A nanobody against a NERD domain-containing protein

The surface this nanobody covers is mostly helical: two stretches of helix and an adjoining loop, where charged side chains lie among aromatic and aliphatic ones. It belongs to a NERD domain-containing protein from Gordonia polyisoprenivorans. Every structure and outcome here is a computer prediction, untested at the bench.

The target: MDVSVTYPDGRLVIYQLKYYPEGMSGGFVGRRDKVKKSFVRAVKEQEPHEWVLVAPCSNFTTPEKGYIRRLPEAFTPAGKRRPTVGWMGRAELNQMLIDYPEVDRWLTLNHYRRTRQIFEQEQTAAQRLEC

The starting nanobody: QVQLVESGGGLVRTGGSLRLSCAASGSSLRDYAMKWYRQAPGLQREWIATILSDDIAAYASSVEGRFTGSRENEETVYLYLNNLEPEDTAVYYCEVFDLLTGQSYWGQGTQVTVSS

Predicted structure:
Amino acid sequence: MDVSVTYPDGRLVIYQLKYYPEGMSGGFVGRRDKVKKSFVRAVKEQEPHEWVLVAPCSNFTTPEKGYIRRLPEAFTPAGKRRPTVGWMGRAELNQMLIDYPEVDRWLTLNHYRRTRQIFEQEQTAAQRLEC
Amino acid sequence: QVQLVESGGGLVRTGGSLRLSCAASGSSLRDYAMKWYRQAPGLQREWIATILSDDIAAYASSVEGRFTGSRENEETVYLYLNNLEPEDTAVYYCEVFDLLTGQSYWGQGTQVTVSS
Repeated sequence: MDVSVTYPDGRLVIYQLKYYPEGMSGGFVGRRDKVKKSFVRAVKEQEPHEWVLVAPCSNFTTPEKGYIRRLPEAFTPAGKRRPTVGWMGRAELNQMLIDYPEVDRWLTLNHYRRTRQIFEQEQTAAQRLEC
Repeated sequence: QVQLVESGGGLVRTGGSLRLSCAASGSSLRDYAMKWYRQAPGLQREWIATILSDDIAAYASSVEGRFTGSRENEETVYLYLNNLEPEDTAVYYCEVFDLLTGQSYWGQGTQVTVSS
């Protein structure tokens, strides 16, 4: 999911939301691929001035920040605007919930989905112990 | 260590087609962008394409609609050159930009010559 904001001066900022409470490193290799694909789509389709990765993680690590910083160099076609990039963790995301009800709904649904998956896994384990 | 080998260049007539390949070898590559450039005699190197996984690609306006990138696998990318014109004559280079380290690797180039 993303949130596109056009400011009065014409600047376009895209906030790319990913439900990555653990970030995108350490055993979560598929997460980097999805982040990369989302950035490429934004550059090709919207040409933002700024692209910001938003996730409910406590902090992005130094390697994760480096990966995000390198995205414009990896993929900004000649003649397209090279966006600046940034990141927002849980603290910044919490502020977004006040201003963007669609972000609050997105976070609630993803949290519910993850909690339901854990509950179903626990029920499956309990069923294996019957008999 | 990453090593790149371009191949598929050659001599072709106007209107002809070629398939270039860029093969990356090295077990340390995990997440990268593969880019194509060309350099005609006396000119600066020109970006022409970027190929990512899952067939996501972008092209310079000078080649869009005529050149198509395709990913064979994680180590090999093709660039199909169609409807070639004499102004496409150049040395074609591939670059691998490693997103995990920020390091760039370059091949030696493959010559494409388009005759009238």

Residues are numbered sequentially along each chain, without an antibody numbering scheme. Each variant is made from the reference, the best design so far, and compared with it.

We begin with L52F, S53L and G102Q. The binder's Leu52, in CDR2, rests on the target's Phe75, while Ser53 and Gly102 only graze target Asp33 and Arg70, respectively. Might this variant be expected to bind more poorly? Prediction: yes, far more poorly. It has no reliable placement on the target. All three side chains grow, so crowding is plausible, but we cannot blame any one.

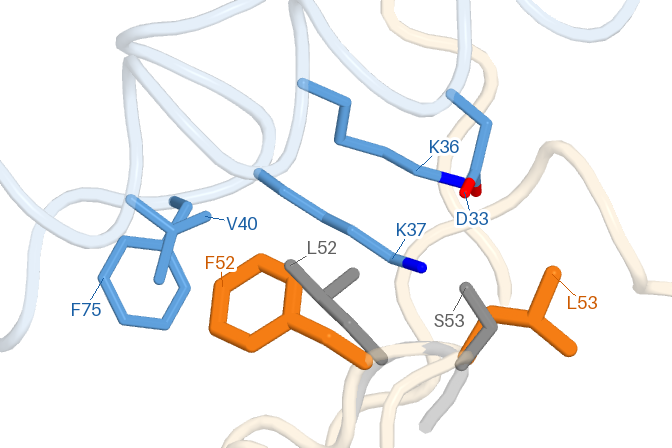
L52F and S53L near target Asp33, Val40 and Phe75, with old side chains gray, new ones orange and target residues blue. Throughout, dashed lines are the polar contacts of just the one model drawn; a bond that most other predictions lack is treated as absent in the text.

F97Q changes a CDR3 ring that lies against the target's Arg70, Glu73 and Ala74. How should it rank against the reference? Prediction: far below, with its position on the target uncertain. A flexible, polar glutamine probably cannot replace the broad nonpolar face covering this helix.

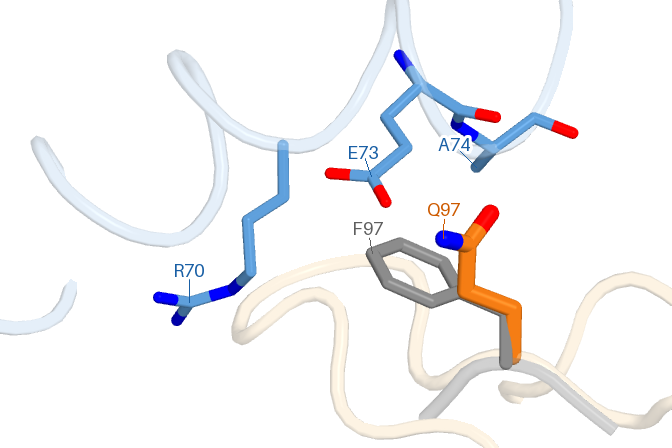
F97Q beside target Arg70, Glu73 and Ala74.

In CDR1, Asp31 forms salt bridges with target Arg32 and Lys36, and both packs against and hydrogen-bonds to Tyr67. Does D31L compromise binding? Prediction: yes, severely, and no dependable complex emerges. Leucine is similar in size but offers neither charge nor side-chain hydrogen bonds, which this basic patch likely needs.

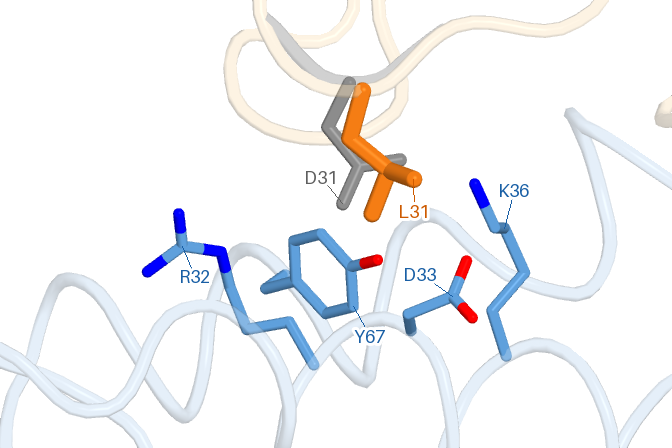
D31L among target Arg32, Asp33, Lys36 and Tyr67.

Leu99, in CDR3, nestles among target Tyr67, Arg70, Leu71 and Ala74, and its backbone hydrogen-bonds to Arg70. Before I put L99F on the order sheet, tell me: does it hurt binding? Prediction: yes, binding suffers badly, and the docking becomes uncertain. Both residues are hydrophobic, so the trouble is probably shape, with a rigid ring too large for the space.

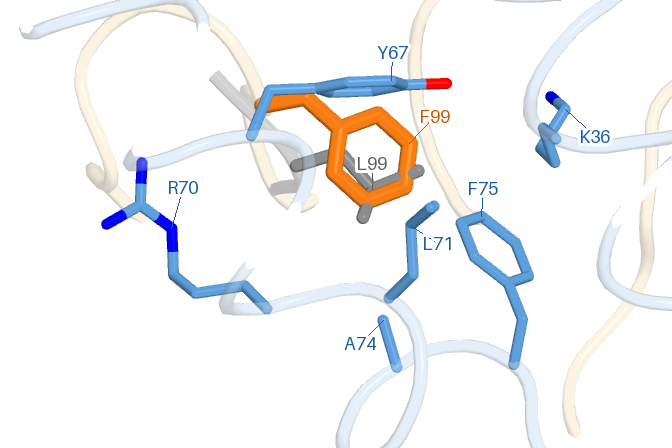
L99F among target Tyr67, Arg70, Leu71, Ala74 and Phe75.

Its neighbor Leu100 leans on target Arg32 and Tyr67, with another backbone hydrogen bond to Arg70. Does the L100G variant hold on as well as before? Prediction: no, far less well, with no settled arrangement. Glycine removes the packing surface and may also loosen the loop that presents those backbone bonds.

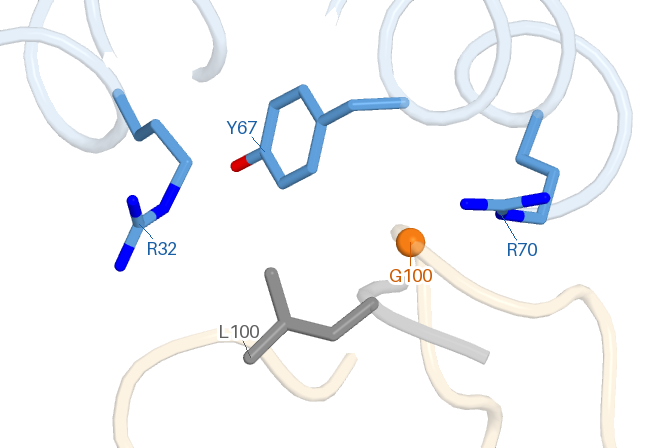
L100G near target Arg32, Tyr67 and Arg70.

F97S returns us to the ring over target Arg70, Glu73 and Ala74. Which way does affinity move? Prediction: sharply downward, without a trustworthy binding mode. Small, polar serine fares like glutamine, which suggests that losing the ring is what matters.

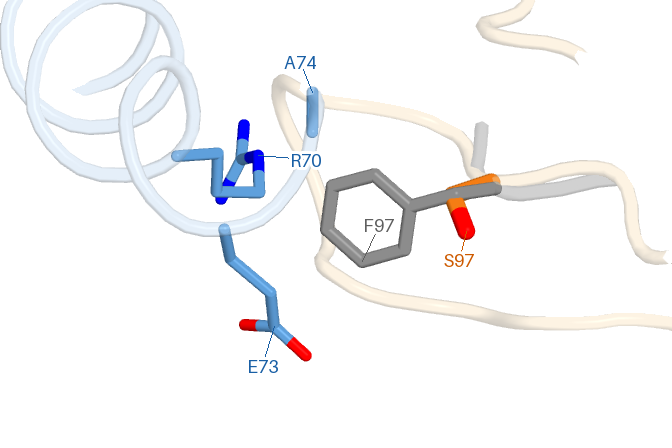
F97S beside target Arg70, Glu73 and Ala74.

The reference is still the starting design, whose Arg30 in CDR1 has no lasting contact with the target. Might R30S be expected to bind more poorly? Prediction: no, it should bind better, and it becomes the reference. The backbone of Ser30 hydrogen-bonds to target Lys36, and binder Ala33 and Leu99 gain contact with Phe75. Meanwhile, Asp31 loses its Lys36 salt bridge and Tyr67 hydrogen bond, and binder Ile56 leaves Lys37. Removing a positive charge near a basic patch may let the loop settle more comfortably.

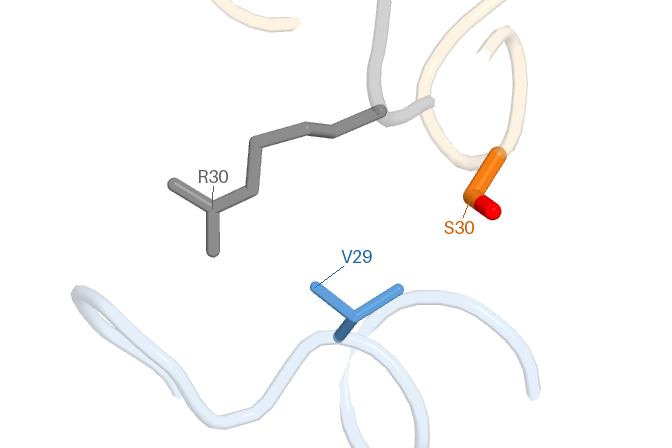
R30S near target Val29.

Now combine L52S, F97I and L100V. In this reference, Leu52 touches target Val40 and Phe75, Phe97 covers Arg70, Glu73 and Ala74, and Leu100 meets Arg32, Tyr67 and Arg70. Where should the variant rank? Prediction: far below the reference, with no clear placement. Three packing side chains shrink together, probably leaving gaps, though their separate costs are unknown.

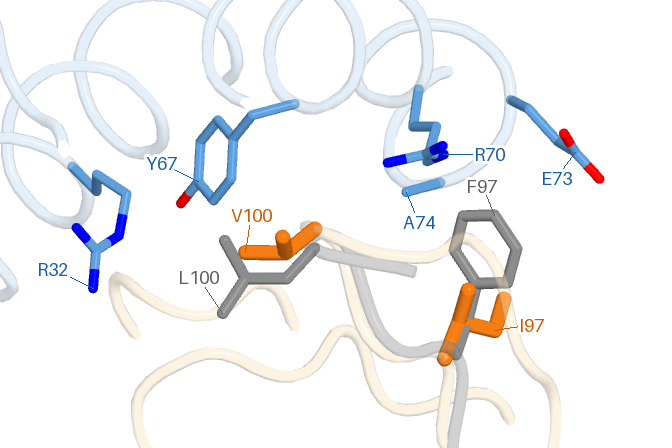
L100V and F97I near target Arg32, Tyr67, Arg70, Glu73 and Ala74.

Consider M34F, L52S and A57K. Binder Met34 and Ala57 have no persistent target contacts here, while Leu52 lies on Val40 and Phe75. Does the trio compromise binding? Prediction: yes, greatly, leaving the complex ill defined. Serine could forfeit hydrophobic packing, but phenylalanine might disturb the nanobody's core, and lysine adds positive charge facing a lysine-rich target.

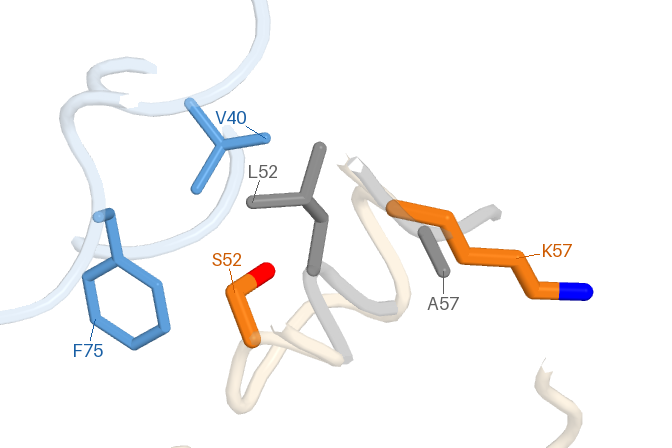
L52S and A57K near target Val40 and Phe75.

Take I51T, L52A and T101F. Binder Ile51 brushes target Phe75, Leu52 sits against Val40 and Phe75, and Thr101 skims Arg70. Before I order these, do they hurt binding? Prediction: yes, considerably, and the binder finds no convincing position. Alanine may be too short at 52, but the other changes prevent a firm conclusion.

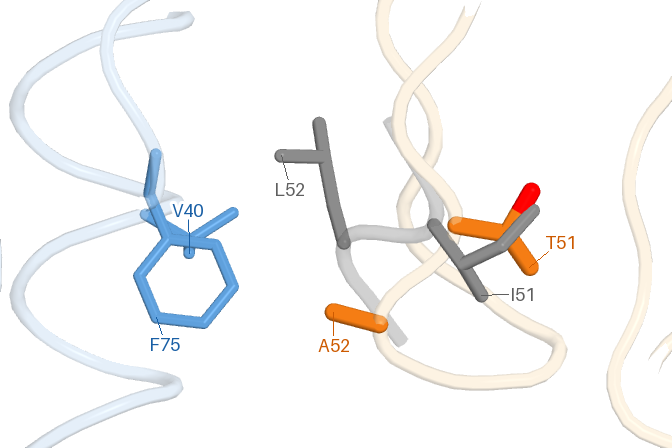
L52A and I51T near target Val40 and Phe75.

Gly102, in CDR3, makes only glancing contact with target Arg70. Does the G102N variant hold on as well as before? Prediction: no, much less well, and its orientation is uncertain. The contacts do not explain this. Perhaps the loop needs glycine's flexibility or lack of bulk.

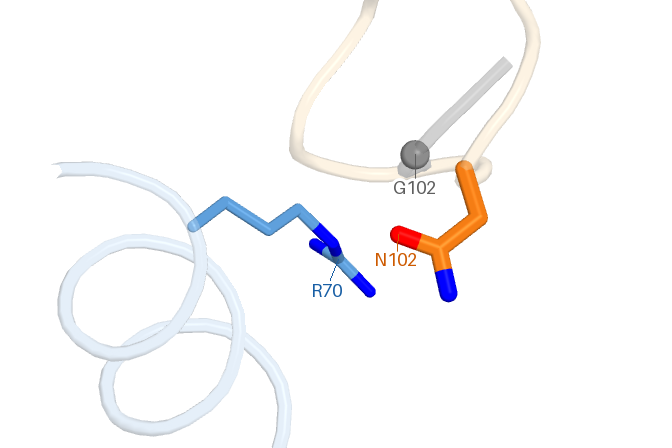
G102N near target Arg70.

L100W changes the leucine that leans on target Arg32 and Tyr67 and bonds through its backbone to Arg70. Which direction does affinity move? Prediction: upward, and the new reference carries both R30S and L100W. Trp100 keeps those contacts and also reaches target Pro63. Binder Asp31 now packs against Arg32 and recovers its Tyr67 hydrogen bond, while Leu52 picks up Lys37. The broad indole probably covers more of this patch than leucine can, consistent with the loss predicted for glycine.

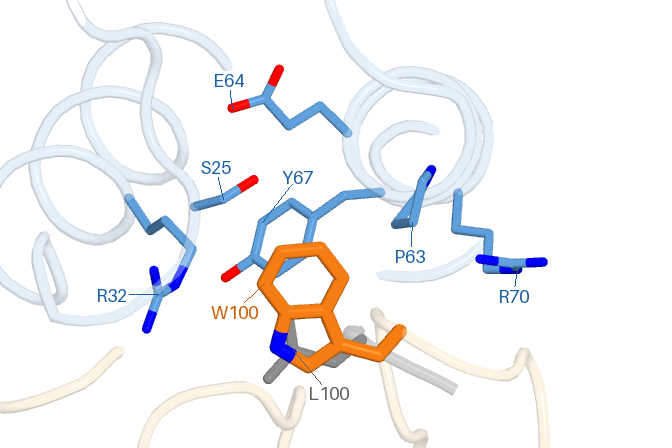
L100W among target Arg32, Pro63, Tyr67 and Arg70.

On this background we revisit F97Q, with Phe97 still against target Arg70, Glu73 and Ala74. Might poorer binding be expected? Prediction: yes, much poorer, again without a reliable complex. The gains elsewhere apparently cannot compensate for the missing ring.

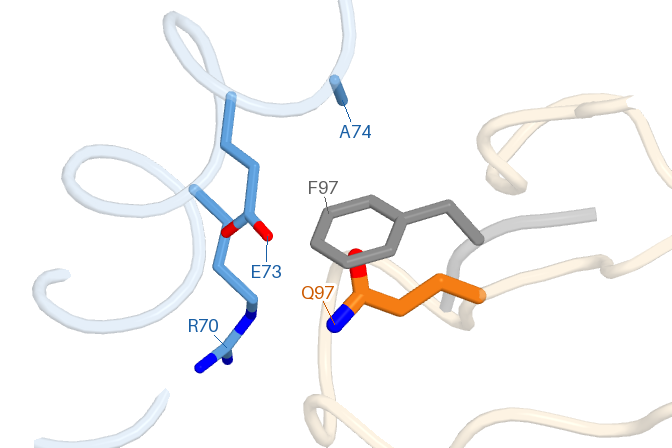
F97Q with target Arg70, Glu73 and Ala74.

Next come D55G, A58L and F97I. In CDR2, Asp55 has no regular target partner and Ala58 touches target Pro77, while Phe97 in CDR3 covers its usual three residues. How should this variant rank? Prediction: far below the reference, with the docking unresolved. Losing Phe97 is a reasonable suspect given the single changes there, but isoleucine is never tried alone.

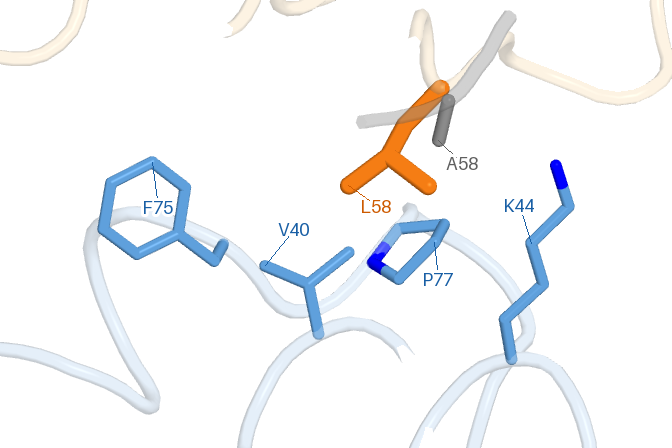
A58L near target Val40, Lys44, Phe75 and Pro77.

Consider I51A, L52V and A58L, all in CDR2. Ile51 lightly touches target Phe75, Leu52 meets Lys36, Lys37, Val40 and Phe75, and Ala58 rests on Pro77. Does this set compromise binding? Prediction: no, it is an improvement, and all three changes are kept. Ala51 still grazes Phe75, and Val52 retains all four partners. Leu58 keeps Pro77 and adds Val40, Lys44 and Phe75. Fuller hydrophobic packing is a plausible reason, although no change is isolated. Leu58 also appears in the previous variant, a reminder that a poor combination does not condemn each member.

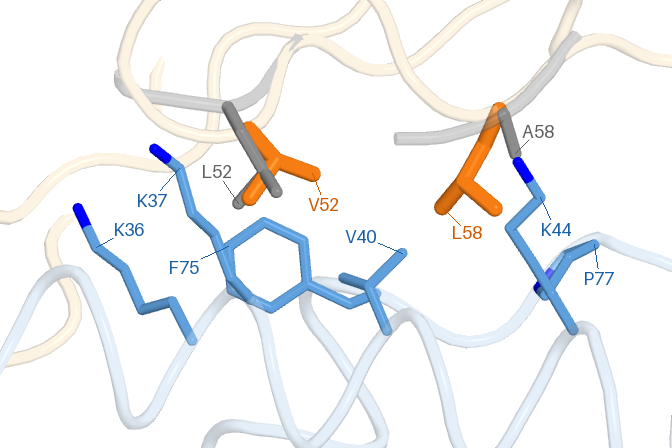
L52V and A58L among target Lys36, Lys37, Val40, Lys44, Phe75 and Pro77.

The best design therefore carries R30S, I51A, L52V, A58L and L100W. It is predicted to bind far better than the starting nanobody, with a confidently modelled interface.

Its sequence: QVQLVESGGGLVRTGGSLRLSCAASGSSLSDYAMKWYRQAPGLQREWIATAVSDDIALYASSVEGRFTGSRENEETVYLYLNNLEPEDTAVYYCEVFDLWTGQSYWGQGTQVTVSS

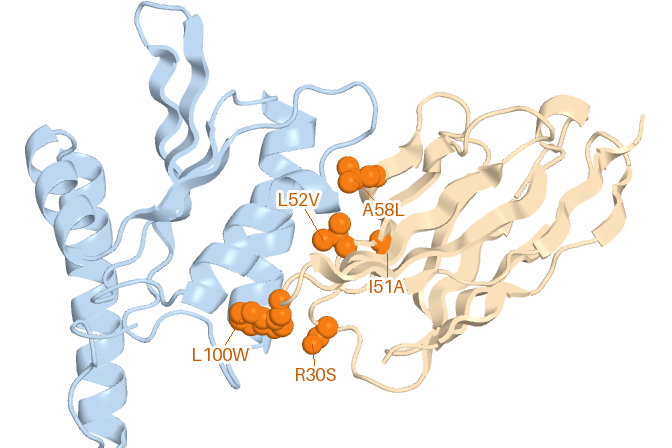
The whole final complex, with the target pale blue, the binder pale orange and side chains that differ from the start as orange spheres.

What does this target want from a binder? In CDR3, the predictions favor phenylalanine at 97 over target Arg70, Glu73 and Ala74, leucine at 99 beside Tyr67 and Leu71, and a large aromatic at 100 reaching Arg32, Pro63 and Tyr67. The backbone at 99 and 100 hydrogen-bonds to Arg70. In CDR1, they favor aspartate at 31 facing Arg32 and Tyr67, and serine over arginine at 30. In CDR2, they favor branched hydrophobic side chains at 52 and 58 around Val40 and Phe75, though that evidence comes from combined changes. Binder Lys35 and Trp47, never varied, also meet the target, at Glu73 and Ala74 and at Pro77 and Ala78, respectively.

The predictions argue against polar replacements at 97, leucine at 31, phenylalanine at 99, glycine at 100 and asparagine in place of Gly102. Added bulk is favored only in particular places: a ring that suits position 100 is no guide to what fits at 99.